# Mutating a nanobody against a bacterial phosphocarrier protein

The target was a phosphocarrier protein from the Terrabacteria group: MEQCKYVITDELGIHARPAGQLVQLAGKFACELRLVNAQGEQCDLRQVFKVLSLGVRCGDQVTVVADGVDESAACAALQAFLRENL

The starting binder was a 121-residue nanobody: QVQLVESGGGLVQAGGSLRLSCAASGFTSNILMVWWYRQAPGKEREWVAAILMVGDITWYADSVKGRFTISRDNAKNTVYLQMNSLKPEDTAVYYCNVLDQASEYYLLDYWGQGTQVTVSA

A model of the two together, with the target as the first chain:
Amino acid sequence: MEQCKYVITDELGIHARPAGQLVQLAGKFACELRLVNAQGEQCDLRQVFKVLSLGVRCGDQVTVVADGVDESAACAALQAFLRENL
Amino acid sequence: QVQLVESGGGLVQAGGSLRLSCAASGFTSNILMVWWYRQAPGKEREWVAAILMVGDITWYADSVKGRFTISRDNAKNTVYLQMNSLKPEDTAVYYCNVLDQASEYYLLDYWGQGTQVTVSA
């Protein structure tokens, strides 16, 4: 199991466009992937409406939790995506 | 129009080297990641190497670490897989997979046709 943390800088938080792309990127990995908000609520990172429902805002820290054979690659790729898009 | 062309496969003796190329044309400047996958006869396709274009961050499957190197040339929009110290177990069709951020709301996923690598004992 691996975890990566990131503080959201996009003024809209995790909104529909980056949420959809984030979910598509997550789908490229075999491991289990969850997104955890600042309140400790979590969702399957492959379900876009649940990602949006976490209510992640600008300034919130999120955690990506990856568990599986490609967990290191998934965590690094998702964290890099967050840095470049959120 | 988008094109994704793999090359560099062939027959090589164990211990030898090959360099695979994945040339992408018609893509925007928003390629996010490129993977190399392989599939041996009767086996599931497996991930081999990946490169994240931002920062040139690379990952390798344990079976190829230290022997294979993924790299890129952004000027030519080409990704390479340098394969050294090849083993018969590396025999497979190798596929290039490109994830492109060309759409505002969707990532676009492209696959090459594959190139055969055969490593003889």

Residues are numbered sequentially along each chain, without an antibody numbering scheme. The site was mostly helical, spanning the target's R17, Q21, Q24, L25 and K28, its loop residue F29, and a second stretch from S72 to N85. The nanobody met it with all three binding loops, CDR1, CDR2 and CDR3.

All structures and binding effects here were computed by a prediction model, not measured. Each variant was compared with the baseline, the best design up to that point.

## Q101K/E104P

In CDR3, Q101 hydrogen-bonded to the target's Q21 and N85, while E104 lay against the target's R17 and bonded to Q21 through its backbone. With lysine and proline in their places, the variant ranked far lower. The model could not place it reliably, and the pair alone could not show which mutation was responsible.

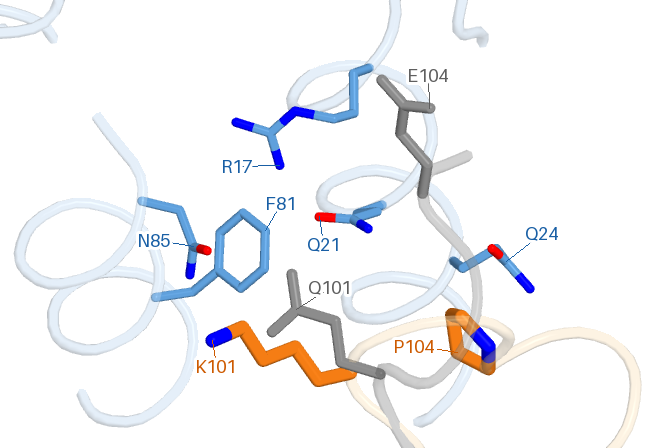
Q101K/E104P overlaid on the baseline pose, with old side chains gray, new ones orange and target residues R17, Q21, Q24, F81 and N85 blue. In every panel, a dashed line is a polar contact in that particular model; the description keeps to bonds found in a majority of the models.

## L99W/Y106N

L99 in CDR3 rested on the target's L25, and Y106 grazed the target's Q21 and Q24. This pair also ranked far lower, with no dependable binding geometry. Tryptophan may have crowded the interface, or asparagine may have altered the loop.

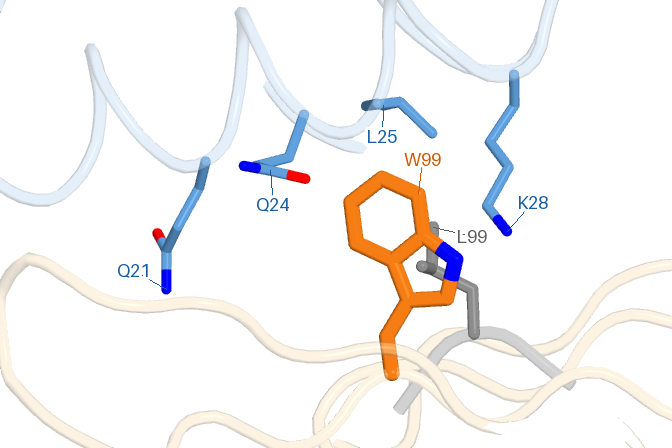
L99W beside the target's Q21, Q24, L25 and K28.

## Q101T

Threonine replaced the glutamine that linked CDR3 to the target's Q21 and N85. The variant ranked lower. T101 made no lasting contact, E104 lost its backbone bond to Q21, and Y105 left the target's R17. Threonine is polar, but was probably too short to reach glutamine's partners.

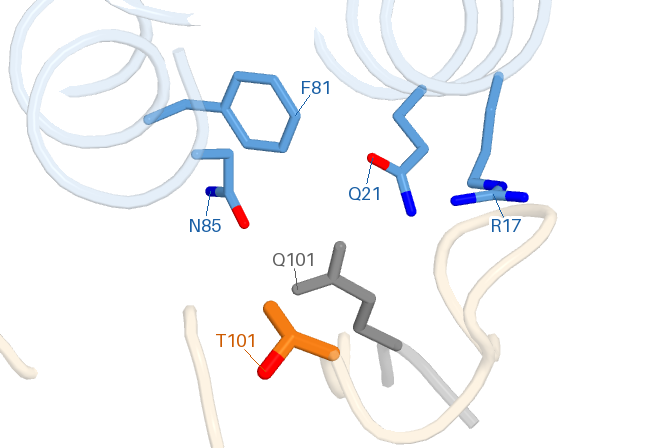
Q101T with target residues R17, Q21, F81 and N85.

## Y106D

Y106, which only brushed the target's Q21 and Q24, became aspartate. The ranking fell sharply, and the binding mode became uncertain. Such light contacts did not explain so large a drop.

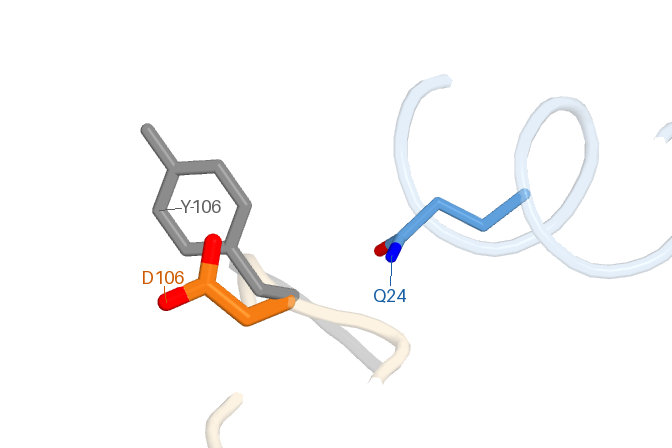
Y106D overlaid on the baseline pose, near the target's Q24.

## N97D

N97 in CDR3 hydrogen-bonded to the target's K28, and aspartate offered a similar shape with a negative charge. The variant ranked far lower and had no trustworthy pose. The binder's D109 already formed a salt bridge with K28, so a second acid may have cost more in repulsion and lost hydration than it returned.

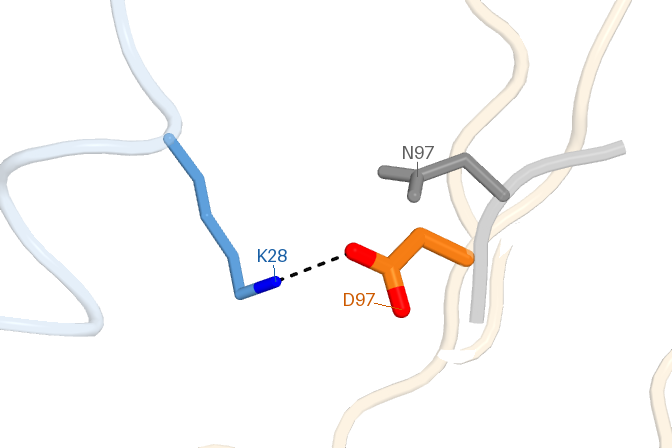
N97D and the target's K28.

## L107I

L107 in CDR3 nestled against the target's Q21, Q24 and L25, with a backbone hydrogen bond to Q24. Swapping in its isomer ranked far lower, leaving the complex poorly defined. Isoleucine branches closer to the backbone, which could have disturbed both the packing and that bond.

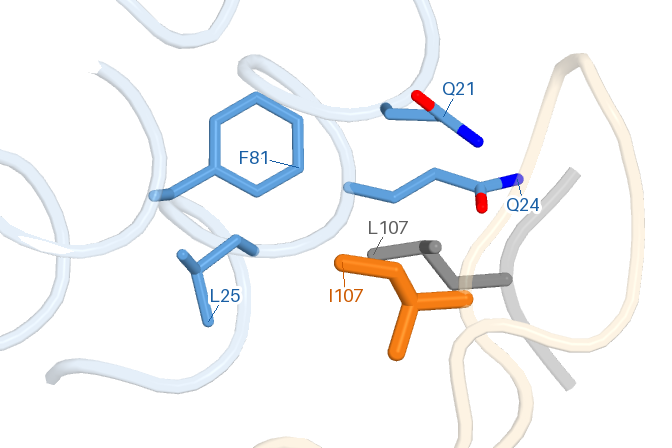
L107I among the target's Q21, Q24, L25 and F81.

## V54I

V54 in CDR2 just reached the target's E84. With isoleucine there, the design ranked about the same, and valine stayed. I54 made fuller contact with E84, but extra hydrocarbon against a charged residue apparently offered little.

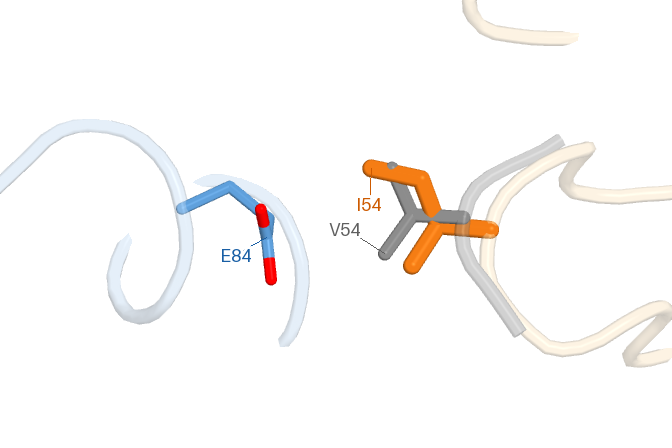
V54I next to the target's E84.

## Q101R

Arginine brought length and positive charge in place of Q101, the partner of the target's Q21 and N85. It ranked lower. R101 kept a bond to N85 but not to Q21, and S103 lost its own backbone bond to Q21. Glutamine's compact amide, which both donates and accepts hydrogen bonds, seemed the better fit.

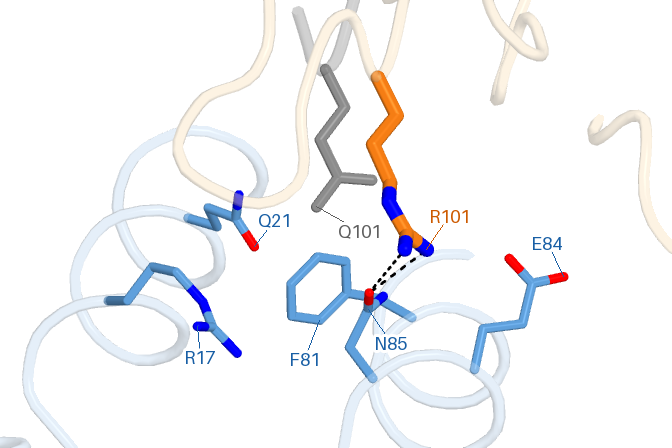
Q101R with the target's R17, Q21, F81, E84 and N85.

## Q101E/L107R

This variant put charges at both Q101, bonded to the target's Q21 and N85, and L107, seated against the target's Q21, Q24 and L25. It ranked far lower, and no convincing pose emerged. Either mutation could have been responsible: glutamate lacks the amide's donor, and arginine is a poor partner for L25.

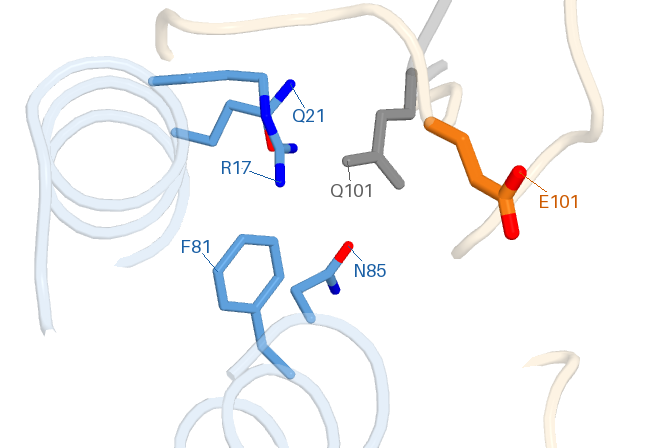
Q101E overlaid on the baseline pose, with target residues R17, Q21, F81 and N85.

## W35D

W35 in CDR1 lay against the target's K28 and F29 before becoming aspartate. The variant ranked far lower and could not be positioned with confidence. A small acid probably could not replace a broad ring covering phenylalanine and the hydrocarbon stem of lysine.

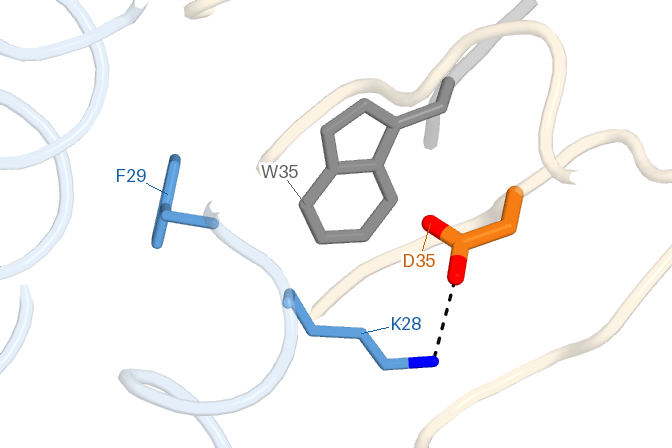
W35D facing the target's K28 and F29.

## V34S

V34 sat in CDR1 between the contact residues M33 and W35, without consistently touching the target itself. Serine there ranked higher, and V34S entered the baseline. S34 also stayed clear of the target, but L52 in CDR2 gained contact with the target's A76. The smaller side chain may have let the neighboring loops settle differently.

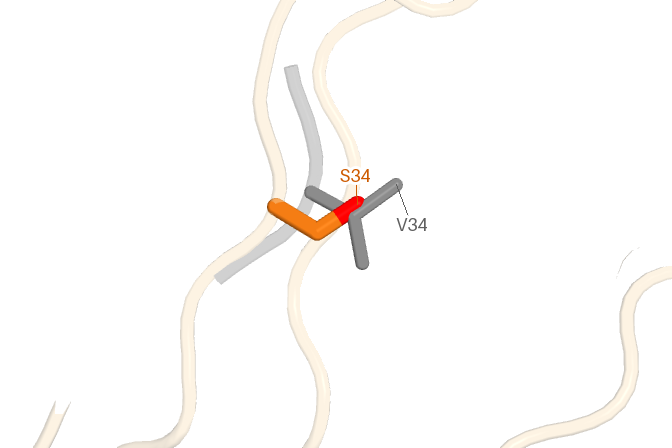
V34S, with no target residue close enough to show.

## Y106G

Glycine removed the side chain of Y106, which skimmed the target's Q21 and Q24. The variant ranked higher and became the baseline, now V34S/Y106G.

G106 still touched those residues only lightly, but the surrounding interface shifted. The binder's L32 met the target's L25, W59 hydrogen-bonded to S72, and Q101 bonded to E84. In exchange, L99 left L25, and both Q101 and the E104 backbone lost their bonds to Q21. Glycine's backbone freedom may have allowed this rearrangement.

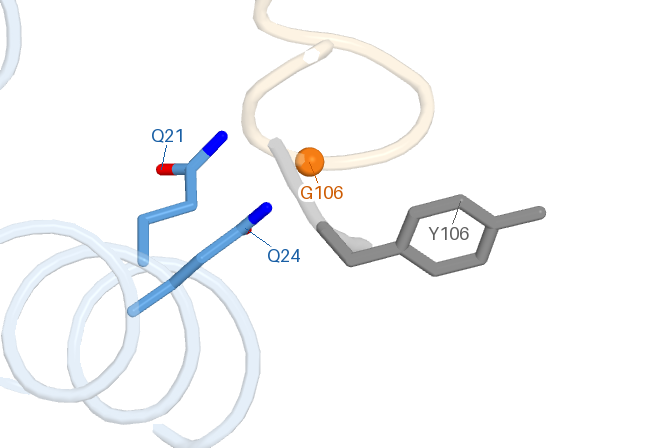
Y106G near the target's Q21 and Q24.

## G106I

The new glycine, in faint contact with the target's Q21 and Q24, was changed to isoleucine. This ranked far lower. I106 grazed only Q21, and although Y105 met the target's R17, the L32, W59 and Q101 interactions that had arrived with glycine disappeared. That reversal supported the idea that they depended on flexibility here.

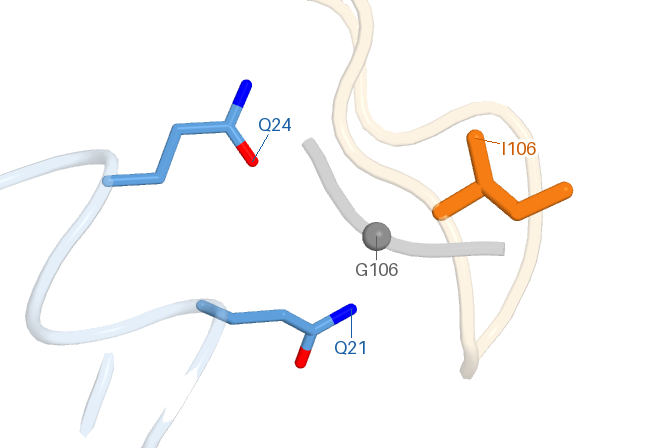
G106I near the target's Q21 and Q24.

## M53A/G55N

Neither M53 nor G55, both in CDR2, had a persistent contact with the target. The double mutant ranked higher, and both mutations joined the baseline. The new residues did not engage the target either, but N30 hydrogen-bonded to the target's E84, L32 reached A80, and the S103 backbone bonded to Q21. The effect was presumably indirect, and could not be assigned to either mutation alone.

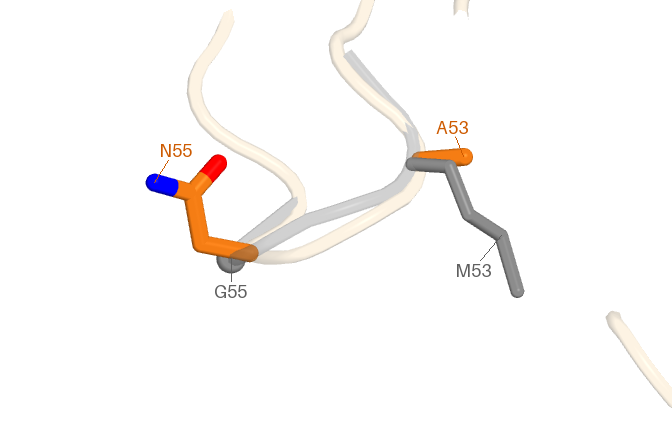
M53A/G55N, with no target residue within drawing range.

## G106L/D109E

G106 lay lightly against the target's Q21 and Q24, while D109, also in CDR3, formed the salt bridge to the target's K28. With leucine and glutamate, the design ranked far lower.

E109 kept the bridge and also leaned on K28, whereas L106 made no stable contact. M33 and Y105 gained contacts with the target's A77 and R17, respectively, but N30 lost E84, and L32 lost L25 and A80. The resemblance to G106I pointed toward leucine, though D109E was never tested alone.

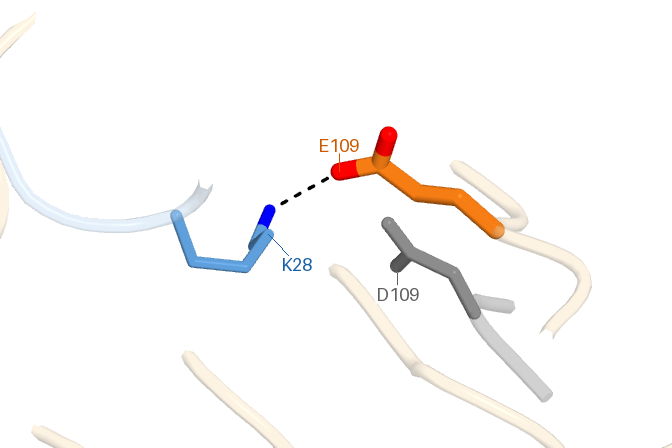
D109E and the target's K28.

## E104P

By now E104 only brushed the target's R17. Proline left the ranking essentially unchanged and was not kept. P104 formed a backbone hydrogen bond to R17, with no evident net benefit. This tolerance suggested that Q101K had driven the earlier Q101K/E104P drop, although the baseline had changed since.

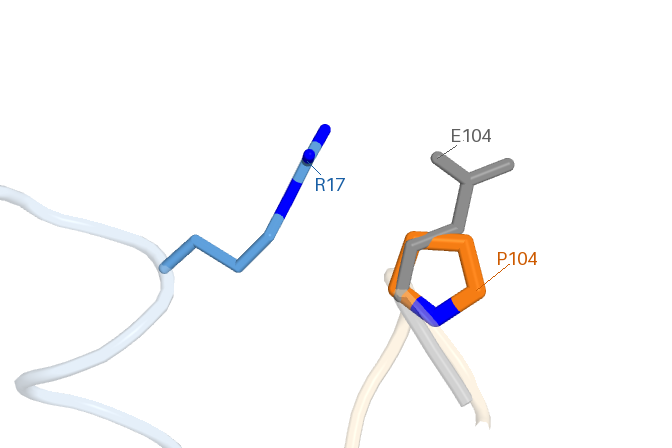
E104P beside the target's R17.

## The final design and what the target wants

The best design carried V34S/M53A/G55N/Y106G: QVQLVESGGGLVQAGGSLRLSCAASGFTSNILMSWWYRQAPGKEREWVAAILAVNDITWYADSVKGRFTISRDNAKNTVYLQMNSLKPEDTAVYYCNVLDQASEYGLLDYWGQGTQVTVSA

It ranked far higher than the start and had a confidently predicted interface, although none of its mutated residues made more than light contact with the target.

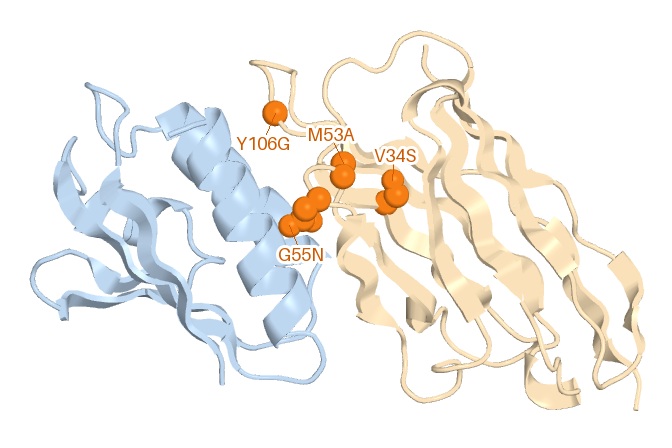
The final complex, with the target pale blue, the binder pale orange and the mutated side chains as orange spheres.

The predictions favored a hydrophobic core: the binder's W35 over the target's K28 and F29, and leucine at 107 against Q24, L25 and F81. L32, M33, L52 and W59 extended this coverage across the target's L25, F29 and the face from S72 to F81, though they were never mutated.

Around that core, the predictions favored specific polar partners. The target's K28 was paired with a neutral amide at binder position 97 and an acid at 109. Glutamine at 101 served the target's E84 and N85, N30 also bonded to E84, and the backbones of S103 and L107 held Q21 and Q24.

Among the binder's supporting positions, the predictions favored serine at 34, glycine at 106, and A53 with N55 as a pair, while 54 and 104 tolerated the swaps tried. They argued against aspartate at 35, 97 or 106, isoleucine at 106 or 107, and shortening or charging the side chain at 101.